Interviewer: The target is a TIGR01244 family phosphatase from Pseudomonadota.

Target sequence: MERMRRLTPNVSVASQISEEDVARLAALGFRTIVNNRPDGETPNQPPGAAIRAAAARHGLAYVDVPVVSGQLTEDDVAAAQMVLARADGPVLMFCNSGTRSTALWALAEAHHLDPDTILATARDAGYDLGGLRAALAYRWQNGDGAHSRH

Starting minibinder: PPFFLFAVADDDDPAFVFAAVVDPDAERVTADAVDRNGRRYRFSYRRDAGRFRLDEEPVLLER

Here is the predicted structure of the unmutated complex.
């Protein structure tokens, strides 16, 4: 599946998926689908509800964390962080091109993963998140490790 | 603490990924970003219902 890119052993990102792709994701061992794309962005966009129904038929968990293009928020990051912390097995996150999903993953992980590792991981998957460096650094410096150092 | 505005876009517009520190009480915010080819774009946001919303498509600025 050329639209899918692995970030870590447990997290992959992809462009828009179809109902048919859900069966393939299940066969590959995915346990959770995270939909980062609001409905109605383009006329031919598959409805999230159809993908949710396909996930249920194949025994995958399905979570909506919609990110409005150009308007990623701290609430989006908090929701993604919770989903990733609670996931049991491999997670597939998708949006239109995978960029929003990858950015969301990066910000959600920055509390415990340094910016250079995050940026290199994303770049190896084909995503240039260089513009987030300051935000990633802030979250890293104020994350789990830094939190205990008042 | 800094308030970050995250411009992460991947619909039909050029894909952009950047964060800017902004005044959370501003009515409007602009930010300039450079894509990987060196082209500079201006993003304009308007405050709407407690969050910033992209007010128009990013404007290509001449080099």
């Amino acid at each position: 599946m050329e639209r899918m890119r692995r970030l870590t052993p447990n997290v992959s990102v992809a462009s828009q998926i179809s109902e048919e792709d859900v069966a393939r994701l299940a066969a590959l061992g995915f346990r959770t689908i995270v939909n980062n794309r609001p409905d109605g962005e383009t006329p031919n966009q598959p409805p999230g509800a159809a993908i949710r129904a396909a996930a249920a038929r194949h025994g995958l968990a399905y979570v909506d964390v919609p990110v409005v293009s150009g308007q990623l928020t701290e609430d989006d990051v908090a929701a993604a962080q919770m989903v990733l912390a609670r996931a049991d097995g491999p997670v597939l996150m998708f949006c239109n091109s995978g960029t929003r999903s990858t950015a969301l993953w990066a910000l959600a992980e920055a509390h415990h993963l340094d910016p250079d590792t995050i940026l290199a991981t994303a770049r190896d998957a084909g995503y240039d998140l260089g513009g987030l460096r300051a935000a990633l650094a802030y979250r890293w410096q104020n994350g789990d490790g830094a939190h205990s150092r008042h | 603490p800094p308030f970050f505005l995250f411009a992460v876009a991947d619909d039909d517009d050029p894909a952009f990924v950047f964060a800017a520190v902004v005044d959370p009480d501003a009515e409007r915010v602009t930010a300039d970003a450079v894509d990987r080819n060196g082209r500079r774009y201006r993003f304009s946001y308007r405050r709407d219902a407690g969050r910033f919303r992209l007010d128009e498509e990013p404007v290509l600025l001449e080099r």

Designer: Every structure and outcome here is a computed prediction, not a laboratory measurement.

Interviewer: The first mutant has P1W, A19R and F52N. The binder's Ala19 shares a backbone hydrogen bond with target Gly131, while Pro1 and Phe52 graze target Tyr138 and Gln71. How does it fare?

Designer: Far worse, with no reliable binding mode predicted. Arginine may crowd that close backbone pairing, but the three changes can't be separated.

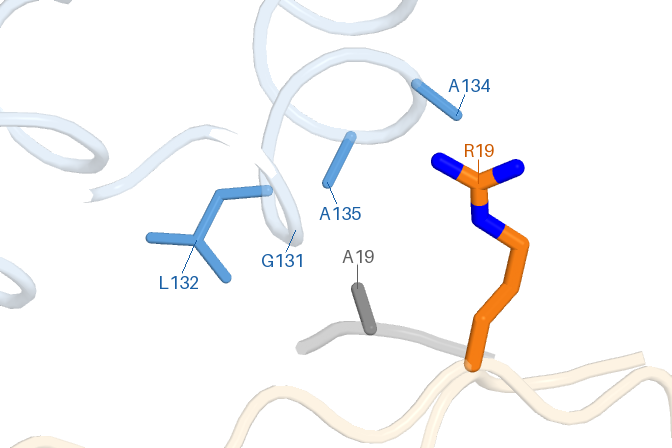
A19R overlaid on the earlier pose near target Gly131, Leu132, Ala134 and Ala135, with the old side chain gray, the new orange and the target blue. Only one of the repeated predictions is pictured each time, with dashes for its possible hydrogen bonds; the discussion ignores those that don't recur across predictions.

Interviewer: Are F6I and V8D likely to make it stickier? Phe6 rests against target Leu72, Glu74, Leu107 and Ala135, and Val8 against Leu72, Arg100 and Ala103.

Designer: No, it is predicted to be far less sticky, with no convincing placement. Burying a charge and removing a ring could both spoil this largely hydrophobic patch.

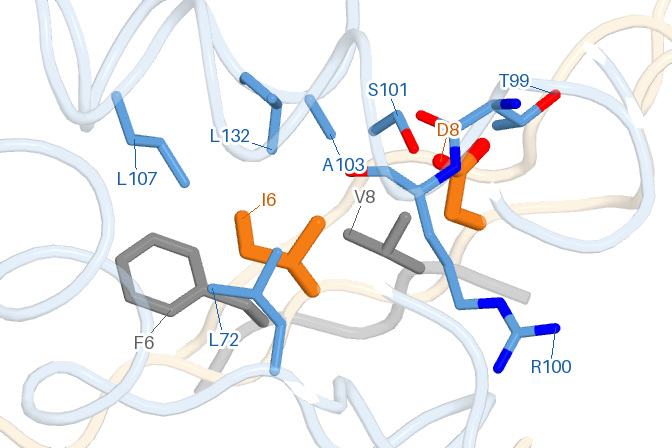
V8D and F6I overlaid on the earlier pose near target Leu72, Arg100, Ala103 and Leu107.

Interviewer: Your verdict on F6Y, at that same ring, with R53V, where arginine only brushes target Gln71?

Designer: A predicted help, so this becomes the working design. Tyr6 retains the ring's contacts and adds a hydrogen bond to target Glu74, while Val53 and Leu54 settle against target Gln71 and Gly70, respectively. Either change could be responsible.

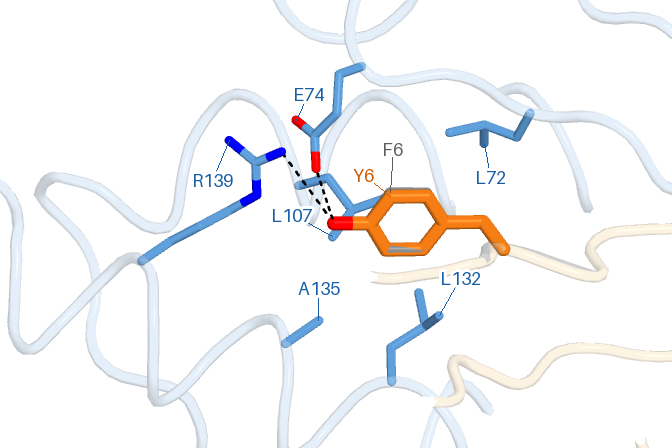
F6Y among target Leu72, Glu74, Leu107 and Ala135.

Interviewer: What is the impact of A7G, R36P and V53E? Ala7 grazes target Gly70, Arg36 has no lasting contact, and Val53 leans on target Gln71.

Designer: Negligible in the prediction, so the working design stays. Gly7 and Pro36 engage no more than before, and Glu53 only skims target Gln71, suggesting that contact is dispensable.

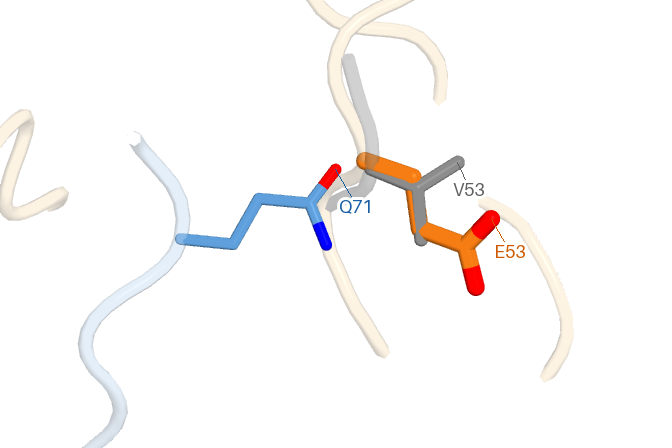
V53E beside target Gln71.

Interviewer: How does F52A compare? Phe52, on the binder's fifth strand, scarcely reaches target Gln71.

Designer: It fares worse in the model. Alanine makes the same faint contact, so the interface doesn't explain it. Perhaps the ring supports the binder's own fold.

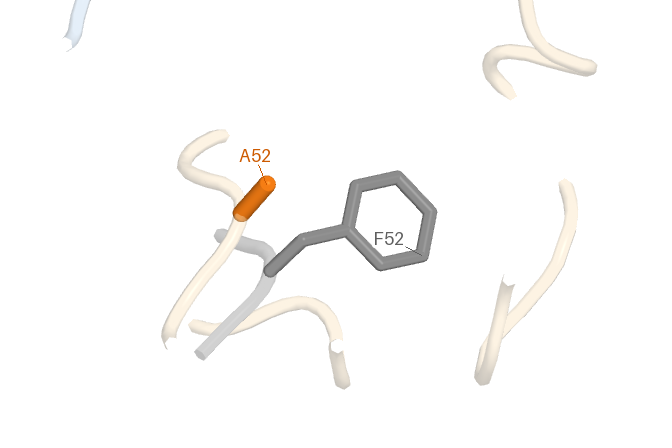
F52A, with no target residue close enough to draw.

Interviewer: Would D10H with V53Q be stickier? Val53 contacts target Gln71. Asp10 hydrogen-bonds to target Ser69, Asn96, Ser97, Thr99 and Arg100, also forming a salt bridge with that arginine.

Designer: No, less sticky, by prediction. His10 keeps only the backbone bond to target Ser69, while Gln53 and Leu54 loosen their hold. I suspect the lost carboxylate, which suits a pocket of backbone NH groups and arginine.

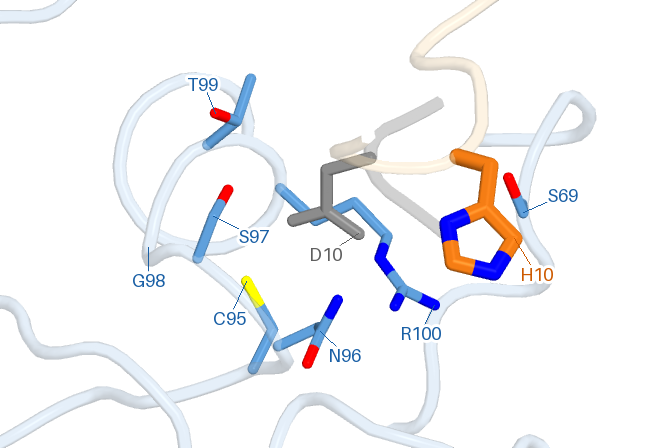
D10H beside target Ser69 and the stretch from Cys95 to Arg100.

Interviewer: Help or hindrance: D11E? This loop aspartate pairs with target Arg100 but sits near the like-charged Glu41.

Designer: Neither, the model suggests. Glu11 makes no persistent contact, so losing an attraction and a repulsion may cancel out.

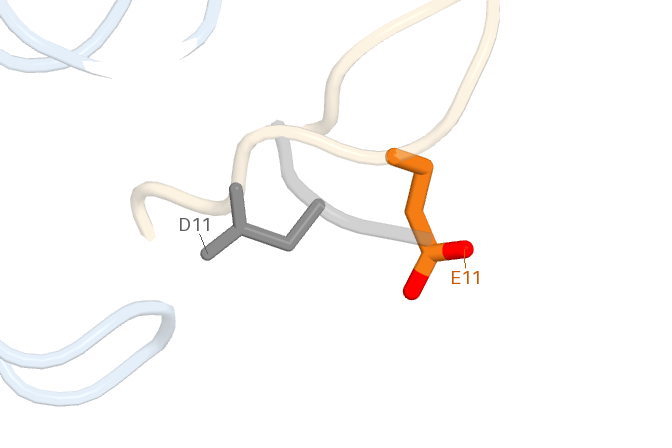
D11E with the old binder overlaid on the new pose and no target residue close enough to draw.

Interviewer: What effect does A7G have with V53A, trimming the side chains beside target Gly70 and Gln71?

Designer: Most likely a negligible one. Both new residues make only glancing contact, and Asp10 loses its backbone bond to target Ser69 at no evident cost. Neither trimmed side chain seems essential.

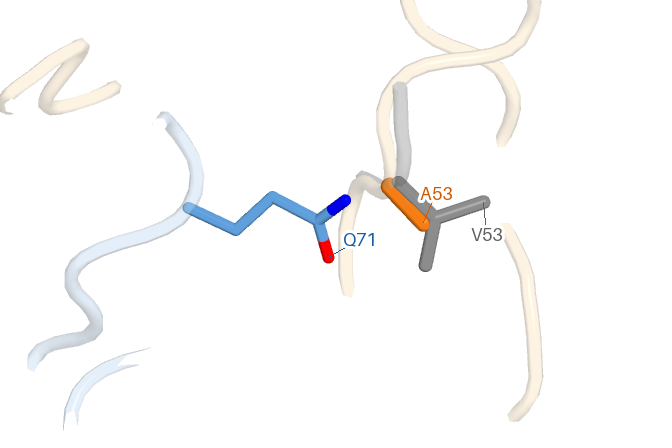
V53A beside target Gln71.

Interviewer: How does L5V fare? Leu5, on the first strand, has no regular contact with the target.

Designer: Better, as modelled, and it joins the working design. Val5 makes no contact either, but Ala9 now meets target Ser69. Valine favors beta strands, so it may steady this one, which pairs with the target's backbone.

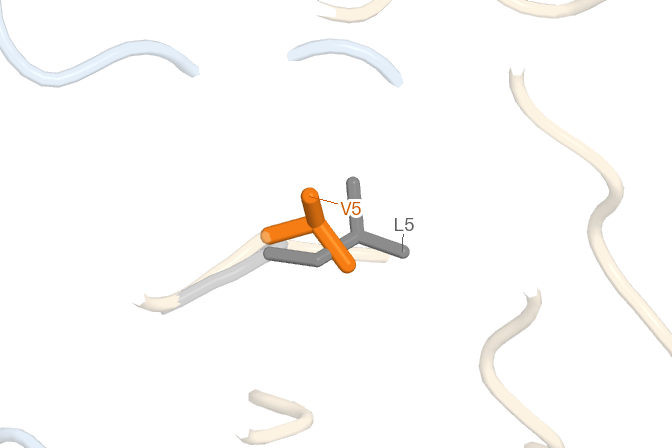
L5V, with no target residue close enough to draw.

Interviewer: Do D13E, A15D and E62D make it stickier? Of these loop residues, only Ala15 consistently touches the target, at Thr99.

Designer: Yes, likely stickier, and all three carry forward. Asp15 hydrogen-bonds to target Ser97 and Thr99, and Asp11 gains a backbone bond to target Ser69. Glu13 and Asp62 remain unengaged, making Asp15 the plausible contributor, though it isn't isolated.

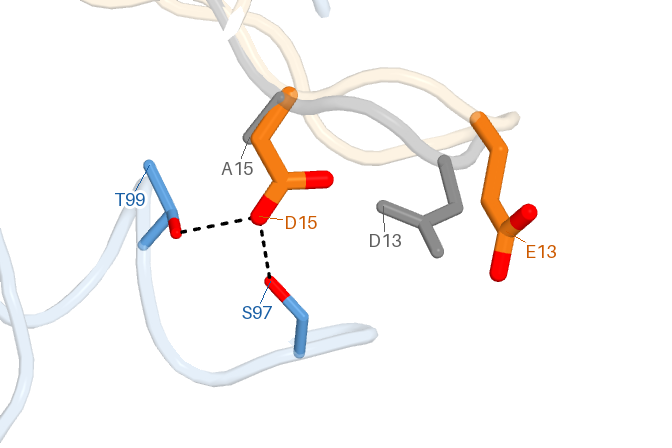
A15D and D13E, with target Ser97 and Thr99.

Interviewer: Your verdict on F4Y with R51Y? Phe4 lies against target Ala134, Ala135 and Tyr138, and Arg51 has no stable partner.

Designer: A predicted hindrance. Tyr4 hydrogen-bonds to the backbone of target Ala134 and Tyr51 to target Asp75, but the ring leaves target Tyr138, and Tyr6 and Ala19 lose packing too. The new bonds may not repay that loss.

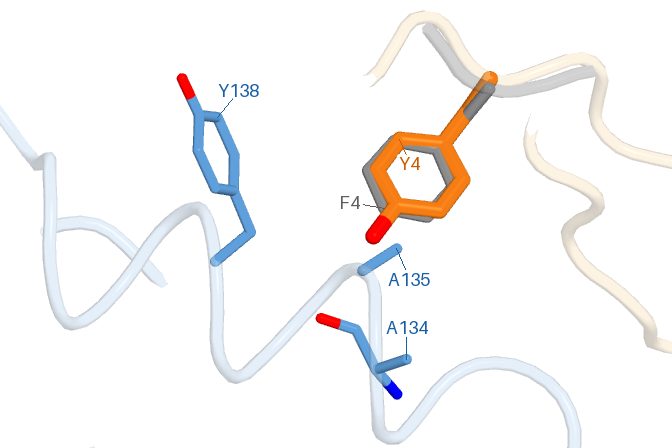
F4Y near target Ala134, Ala135 and Tyr138.

Interviewer: What is the impact of A9R, Y45F and L54F? Ala9 touches target Ser69, Tyr45 hydrogen-bonds to target Gly70's backbone, and Leu54 contacts target Gly70 and Gln71.

Designer: Strongly negative, most likely. Arg9 still meets target Ser69, but Phe45 lacks the bonding hydroxyl and Phe54 lets go of target Gln71. Asp10 and Asp11 also lose bonds, so the damage may be shared.

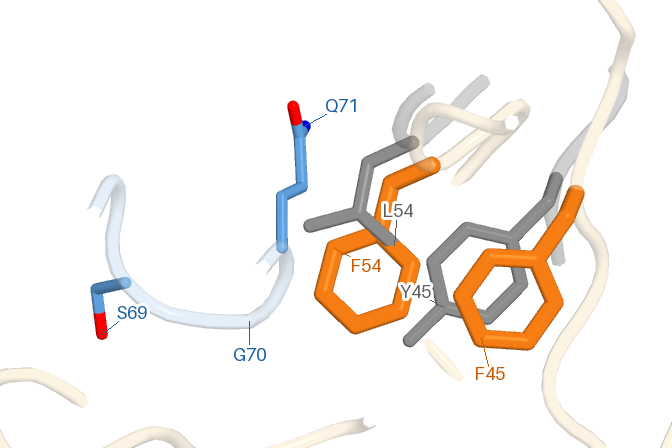
L54F and Y45F near target Ser69, Gly70 and Gln71.

Interviewer: How do V8Q and F18A fare? Val8 sits in the hydrophobic patch, backbone-bonded to target Gly70, and Phe18 covers target Gly131.

Designer: Far worse in the prediction. Gln8 loses the packing and the bond, Ala18 hardly reaches the target, and Asp10's network thins. As with aspartate, a polar residue may be unwelcome at position 8, though neither appears alone.

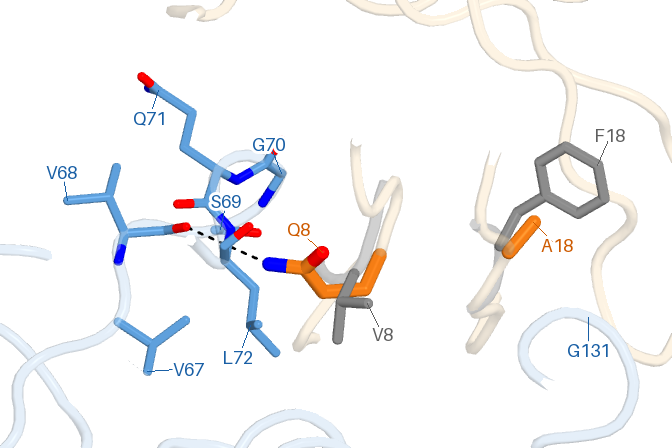
V8Q and F18A, with target Val67 through Leu72 and Gly131.

Interviewer: Is Y6A with D10L stickier? Tyr6 contacts target Leu72, Glu74, Leu107 and Ala135, while Asp10 occupies the polar pocket.

Designer: No, it is expected to be far less sticky. Ala6 touches only target Gly70, Leu10 finds no partner, and the binder shifts, costing Phe4 its contacts. Two anchors probably go at once.

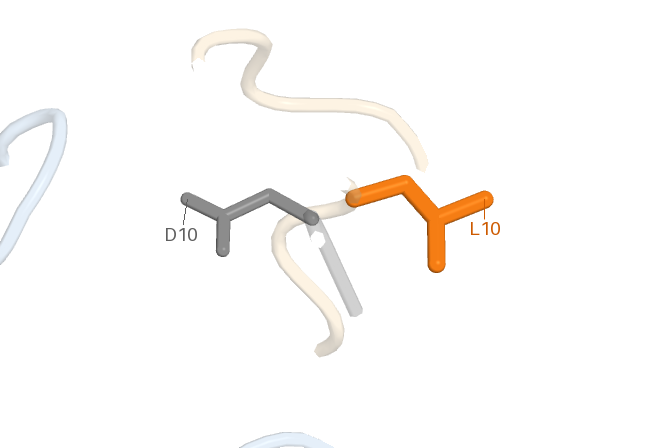
D10L with the old binder overlaid on the new pose and no target residue close enough to draw.

Interviewer: And your verdict on D10K with A19E? Asp10 pairs with target Arg100, and Ala19 adjoins target Gly131 and Leu132.

Designer: A large predicted hindrance. Glu19 gains hydrogen bonds to the backbone of target Ala134 and Ala135, but Lys10 loses the entire network. A positive charge presumably suits this pocket poorly.

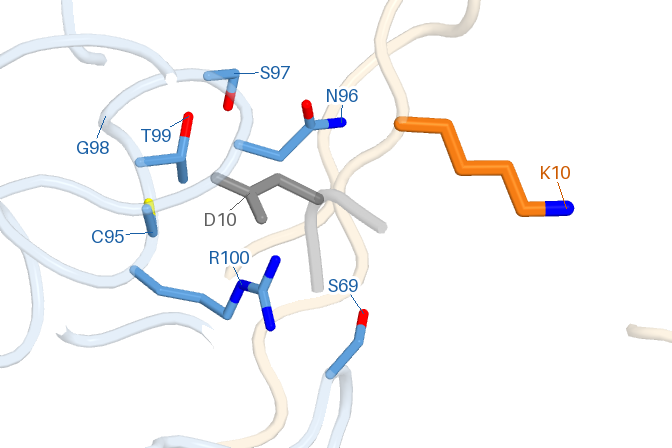
D10K beside target Ser69 and Cys95 through Arg100.

Interviewer: What is the effect of A9Q, at the alanine touching target Ser69?

Designer: Strongly negative, as computed. Gln9 keeps that contact, but Asp10 and Asp11 lose their backbone bonds to the serine. A longer side chain may displace the binder's loop, which also fits the A9R mutant.

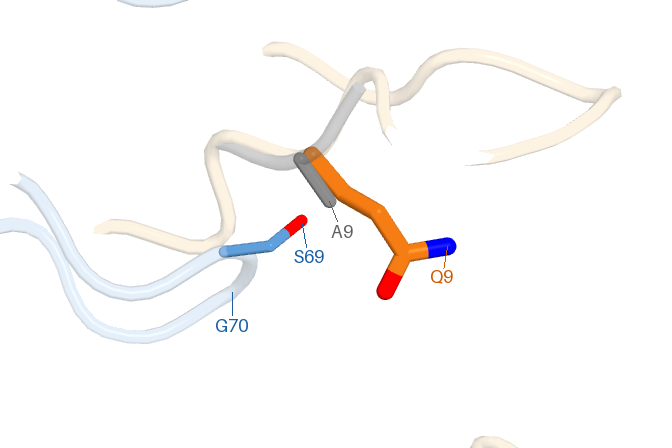
A9Q beside target Ser69 and Gly70.

Interviewer: Which design is best overall?

Designer: The one carrying L5V, F6Y, D13E, A15D, R53V and E62D, predicted to bind far better than the start, with a confidently modelled interface.

Final sequence: PPFFVYAVADDDEPDFVFAAVVDPDAERVTADAVDRNGRRYRFSYRRDAGRFVLDEEPVLLDR

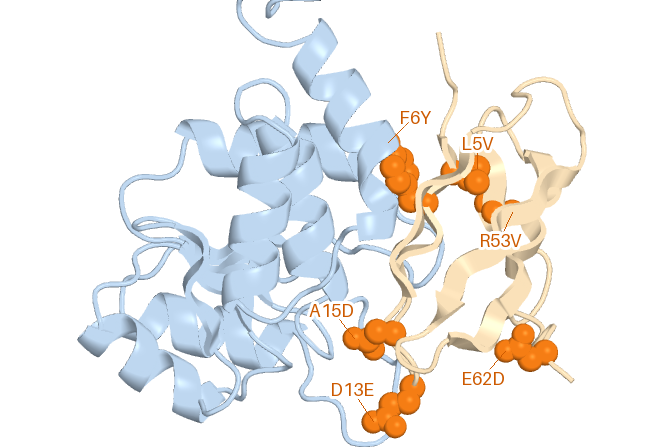
The final complex, target pale blue and binder pale orange, with side chains that differ from the start as orange spheres.

Interviewer: What does this target want from a binder?

Designer: The predictions favor a first strand paired with the target's backbone around Gly70, presenting Phe4, Tyr6 and Val8 to its largely hydrophobic surface, with valine at 5 and a small alanine at 9. They favor Asp10 in the pocket from target Asn96 to Arg100, with Asp15 bonding nearby. The binder's Val17, Phe18 and Ala19 cover the target around Gly131, while Tyr45 and Leu54 hold target Gly70 and Gln71.

Binder positions 7, 11 and 53 look tolerant. The predictions argue against lengthening residue 9 or trimming Phe52 and, on evidence from combined changes, against replacing Asp10, putting polar residues at 8 or removing the ring at 6.